# Minibinder designs against bacterial 5-hydroxyisourate hydrolase

Target sequence: MATATSVSTHILDTSLGRPAPGVPVELSVRPAGGADWAAHAASRTDPDGRCKDLPALPEGTTHVRLRFETESRGPFFPEVTVVFAVEPGEHYHVPLLLTPFGYSVYRGS

Starting binder: SEEERVHRILMRMAEVAKRYPDSPDEVIRRIAELSKQLPGTDLVMAYPLNGKTLLIFTQRDGELKVKRIDQ

This is the structural model for those sequences.
């Protein structure tokens, strides 16, 4: 039985040094062969600023797109979109740190 | 935790950009030094600074690259 590929995220608002709850997060997927993005899930960060409940990716997914709706956290970045490649059976924790003057995205554990 | 450690270092990088918004070279130098504390972390950072300068940092496999965009 193949292990599913999965994604989670965590959003911190560094202007407050705290998690960013209630941020809408959209997950889209793309298979090999150059097909267009397909919407896979929409969620919001929980009180700890996390999305842990995103459904597993369809088999054959090679790329993931996370779209964070960040307008409520500051006007400079109304959204942040991150695209990354995935391998089958791996988990990808991809946090976002927001500041008033920048952002950081990284792959966590 | 490791996540907490990474976040502390990234927050220090954000403070550099806040402290030196008119000095892109200072920001680059200081963030590059801090990035040495995150050698196993693949990341992308975007910092718009004063003077229409945007700094984009990409670290992969322990190698930091910086792109500076001026208007």

All structures and binding outcomes here were computed, not measured.

## Binder strand 1 and helix 1 against the target's strands

The first design changed Y to L at position 47, in the binder's first strand, and predicted affinity fell below that of the starting binder. Y47 had rested against target G102, whereas the leucine variant could not be placed reliably. Glycine leaves the backbone exposed, and a broad ring may cover it better than a branched side chain.

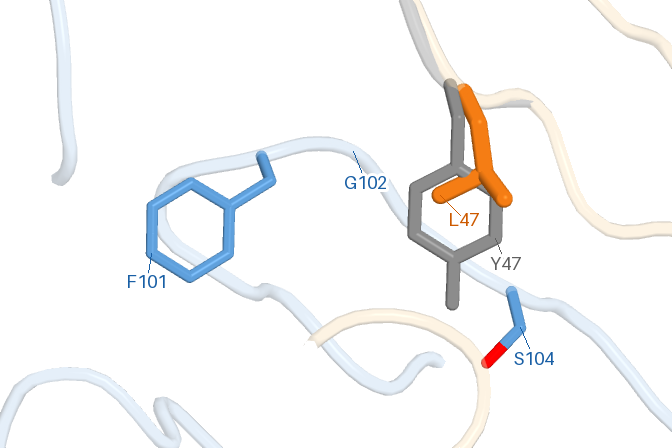
Y to L at position 47, with the old side chain in gray, the new one in orange, and target F101, G102 and S104 in blue. Only one of the repeated predictions is pictured each time, with dashes for its possible hydrogen bonds; the text follows the consensus of the predictions, so the two can differ.

With M to W at position 45, on the same strand, the binder was expected to bind far less tightly. M45 had packed against target S104, and no dependable complex emerged with tryptophan. The rigid indole was probably too bulky for a space that suited a flexible chain.

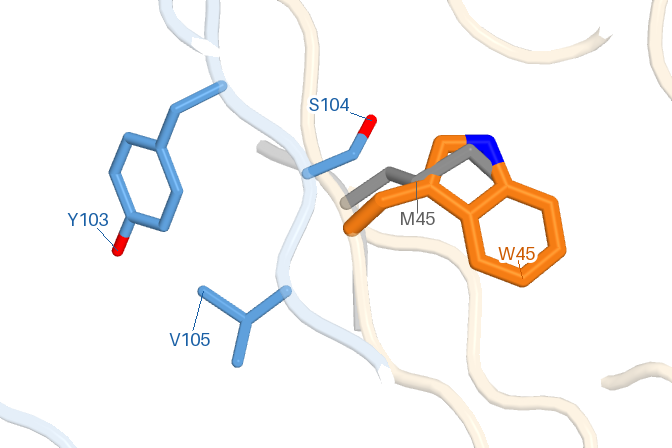
M to W at position 45, laid onto the earlier design's pose, with target Y103, S104 and V105.

For the design with H to Y at position 7, in helix 1, modelled affinity declined. H7 had touched target L12, L97 and Y106 and hydrogen-bonded to Y106. The variant's placement was uncertain, but the longer ring may not have fitted among these residues.

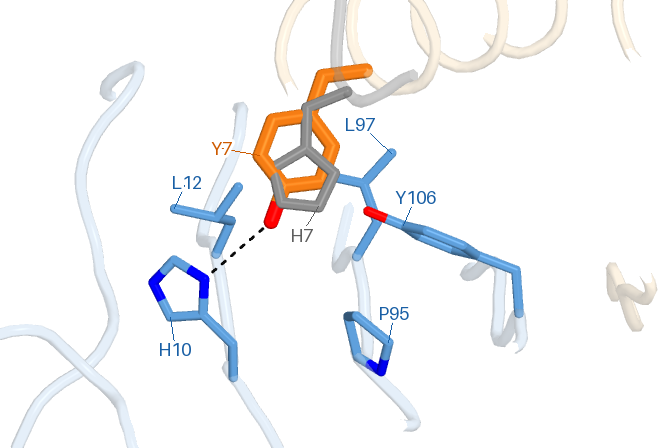
H to Y at position 7, with target H10, L12, P95, L97 and Y106.

In the design with L to E at position 10, predicted recognition of the target was far poorer. L10, a helical turn beyond position 7, had sat against target L97, S104 and Y106, and the edit left no trustworthy binding arrangement. Burying a charge on this largely nonpolar patch would likely be costly.

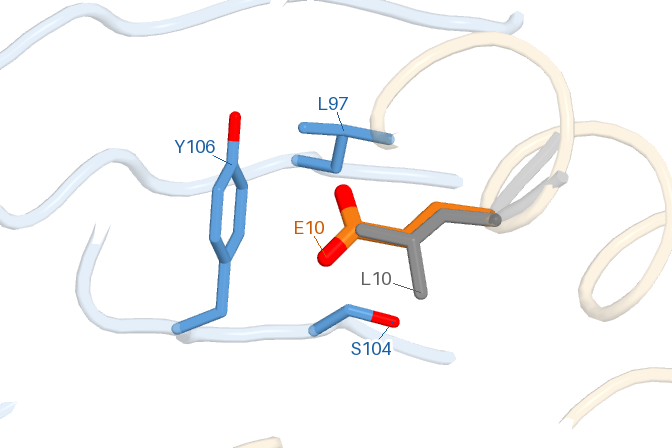
L to E at position 10, overlaid on the earlier design's pose, with target L97, S104 and Y106.

## Along the face of helix 1

The starting binder was still the best design so far when K was changed to E at position 18, and computed affinity held steady. Both side chains leaned on target F101. Since reversing the charge made little difference, the contact probably used the methylene groups that both residues have.

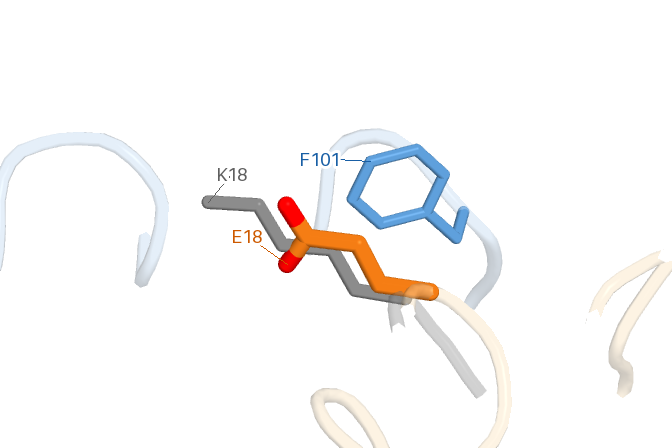
K to E at position 18, beside target F101.

With H to E at position 7, the binder was expected to bind about as tightly. Glutamate kept the packing against target L12, L97 and Y106 and the hydrogen bond to Y106, and added a hydrogen bond to target H10. The cost of stripping water from a carboxylate may have offset that addition. Neither this edit nor the one at position 18 was kept.

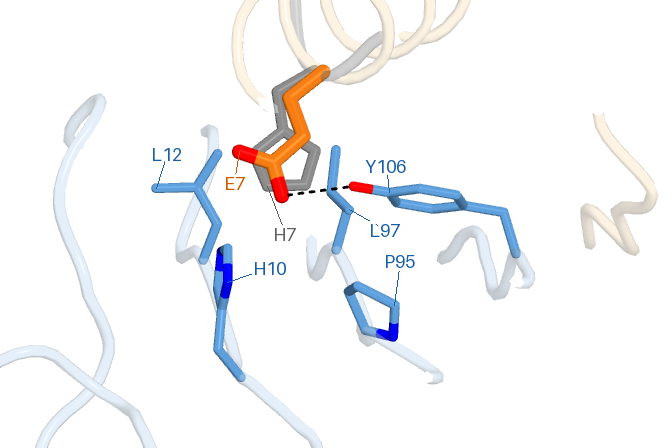
H to E at position 7, with target H10, L12, P95, L97 and Y106.

For the design with L to M at position 10, predicted affinity dropped. Leucine's fit against target L97, S104 and Y106 gave way to an uncertain complex. Methionine is also hydrophobic, so the site appeared to depend on leucine's compact, branched shape as well as its nonpolar character.

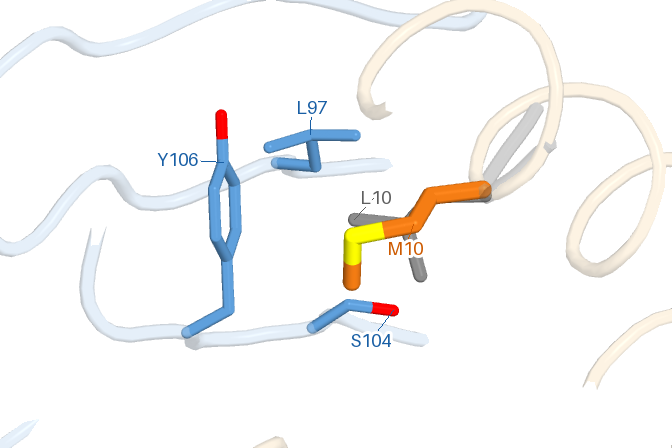
L to M at position 10, with target L97, S104 and Y106.

In the design with H to A at position 7, modelled recognition was poorer. No reliable placement was found, and a methyl group cannot replace histidine's hydrogen bond to target Y106. It probably also left a gap beside target L12 and L97.

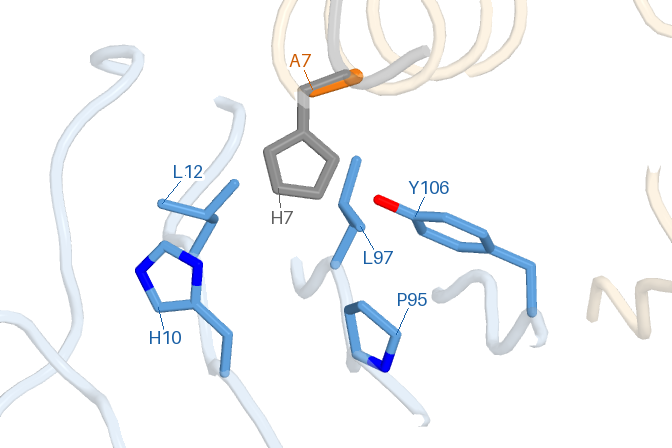
H to A at position 7, with target H10, L12, P95, L97 and Y106.

When the binder carried H to I at position 7, its predicted affinity stayed about level. Of histidine's contacts, isoleucine retained only target L12, and binder E3 lost its hydrogen bond to target H93. The contacts did not explain why these losses cost so little. The edit was not carried forward.

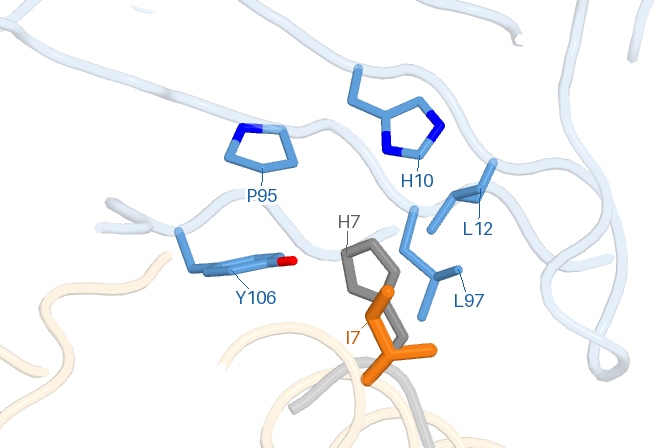
H to I at position 7, with target H10, L12, P95, L97 and Y106.

## Strand 1 and the loop leading into it

With M to I at position 45, the binder was expected to bind less tightly than the starting binder, still the best design so far. Methionine had lain against target S104, but the variant had no well-defined position on the target. Taken with the tryptophan design, this suggested a preference for a slender, unbranched side chain.

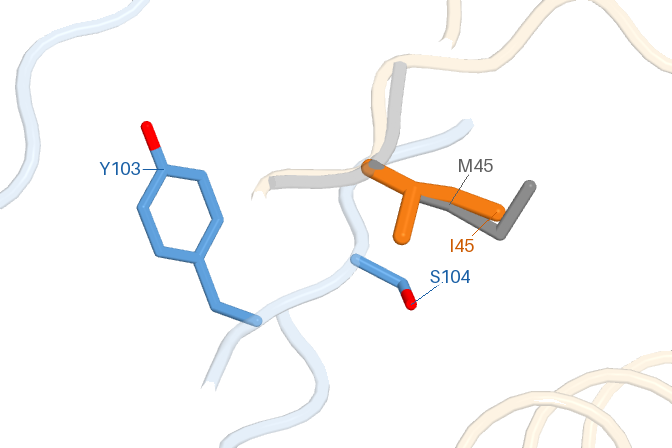
M to I at position 45, with target Y103 and S104.

For the design with D to I at position 42, in the loop, computed affinity was essentially unchanged, and the edit was set aside. Both residues made a backbone-to-backbone hydrogen bond with target R107. That bond does not involve the side chain, which likely explained why such different residues served equally well.

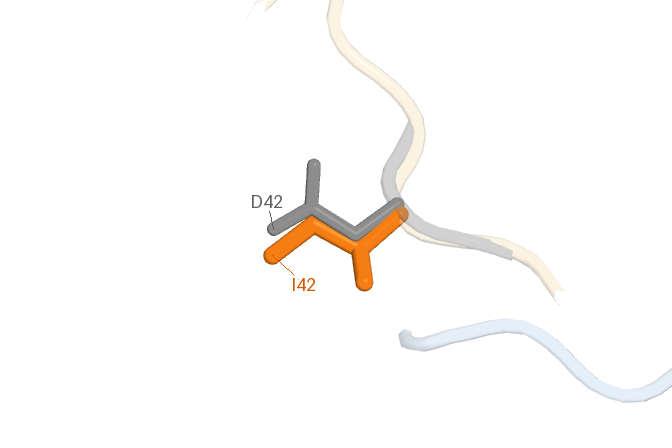
D to I at position 42, with no target residue near enough to be drawn.

In the design with P to N at position 48, predicted recognition was far better, making it the best design so far. Proline had packed against target F76, F77 and F101. Asparagine kept the F76 contact and formed a backbone-to-backbone hydrogen bond with F101. Nearby, binder A17 gained contact with target F101, binder A46 reached target F77, and binder Y47 shifted from target G102 to F101.

Proline lacks a backbone NH, so replacing it plausibly extended the strand pairing already made by binder V44 and A46 with target V105 and Y103. N48 was carried forward.

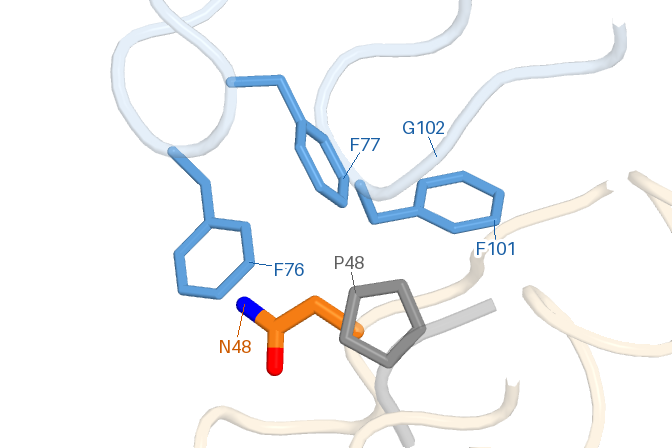
P to N at position 48, with target F76, F77, F101 and G102.

When that binder received N to V at position 48, its modelled affinity held steady, and N48 stayed. Valine preserved both the contact with target F76 and the backbone bond to F101. Binder Y47 regained target G102, while binder A17 and K18 lost target F101 and binder A46 lost target F77. The similar result supported the idea that the earlier gain came from the backbone more than from asparagine's side chain.

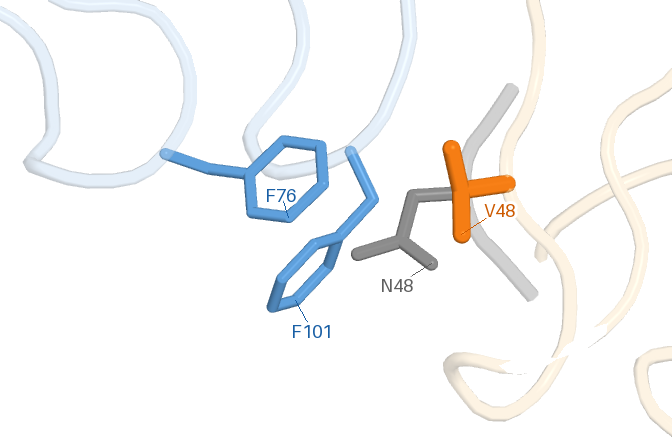
N to V at position 48, with target F76 and F101.

With Y to L at position 47, now made alongside N48, the binder was expected to bind far less tightly than the best design so far. Tyrosine had packed against target F101, whereas leucine only grazed F101 and G102, and binder A46 lost its contact with target F77. Leucine fared worse in both backgrounds, suggesting that the ring's reach helped seat this end of the strand.

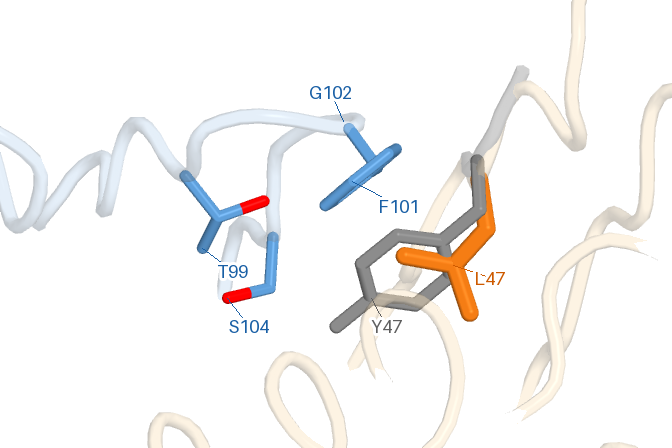
Y to L at position 47, with target T99, F101, G102 and S104.

## Helix 1 near target L12 and T14

For the design with H to N at position 7, predicted affinity improved, and the binder with N7 and N48 became the best design so far. Asparagine kept the contacts with target L12 and L97 and the hydrogen bond to Y106, but no longer packed against Y106. Binder E3 also lost its salt bridge to target R50. A smaller polar group may have made the hydrogen bond with less crowding, though the contacts alone did not account for the gain.

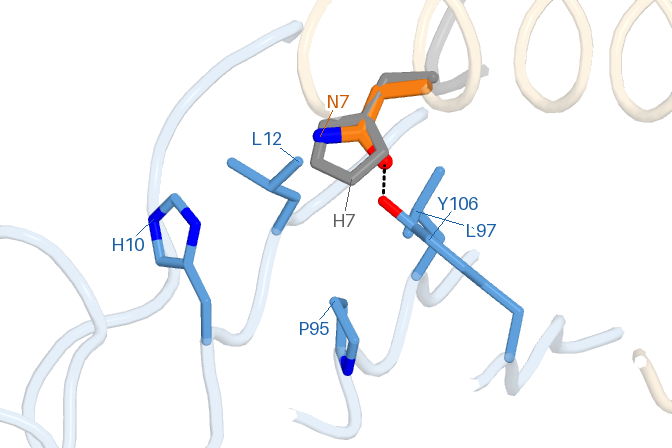
H to N at position 7, with target H10, L12, P95, L97 and Y106.

In the design that added A to L at position 14, computed recognition was poorer, so alanine was retained. In the best design so far, alanine only brushed target T14, T99 and F101, whereas leucine packed against T14 and T99. The added bulk may have pushed on the helix or shielded the threonine hydroxyls from water.

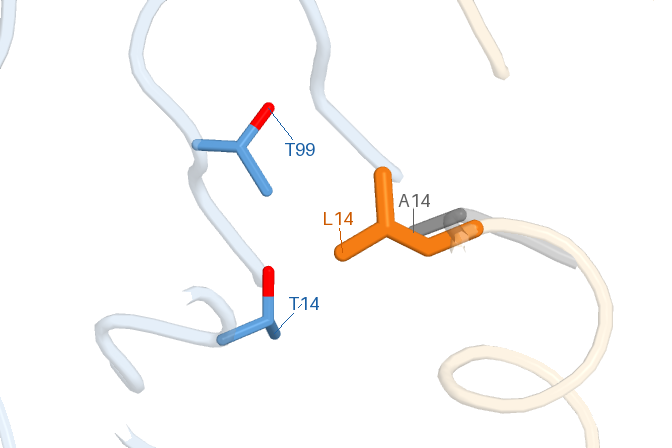
A to L at binder position 14, with target T14 and T99.

## The whole interface

The best design overall carried two edits, H to N at position 7 and P to N at position 48. It was predicted to bind far better than the starting binder, with a confidently modelled interface.

Final binder: SEEERVNRILMRMAEVAKRYPDSPDEVIRRIAELSKQLPGTDLVMAYNLNGKTLLIFTQRDGELKVKRIDQ

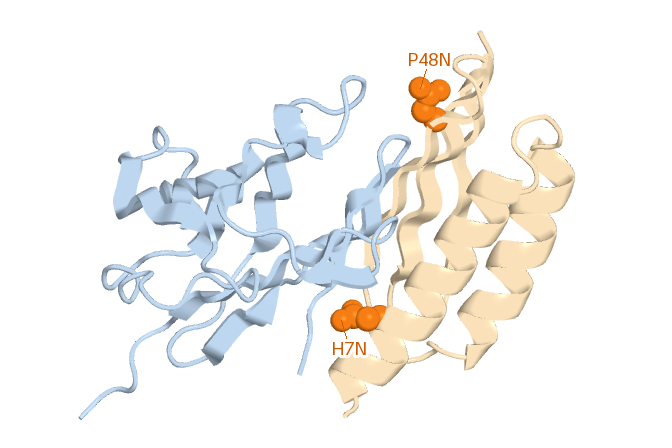
The whole final complex, with the target in pale blue, the binder in pale orange, and the side chains that differ from the start as orange spheres.

The predictions favored a binder that paired a strand with the target's backbone, joining binder positions 42, 44, 46 and 48 to target R107, V105, Y103 and F101. Position 48 did best with a free backbone NH, from either asparagine or valine, and position 42 accepted aspartate or isoleucine. Between these bonds, the preferred side chains were a flexible methionine at 45, against target S104, and an aromatic tyrosine at 47, against target F101.

On the binder's helix, the predictions favored leucine at 10 against target L97, S104 and Y106, a small residue at 14, and a compact hydrogen-bonding residue at 7 facing target Y106. Asparagine led at 7, with histidine, glutamate and isoleucine roughly level behind it, while position 18 tolerated either charge. The choices to avoid, as modelled, were proline at 48, leucine at 47 or 14, tryptophan or isoleucine at 45, glutamate or methionine at 10, and tyrosine or alanine at 7.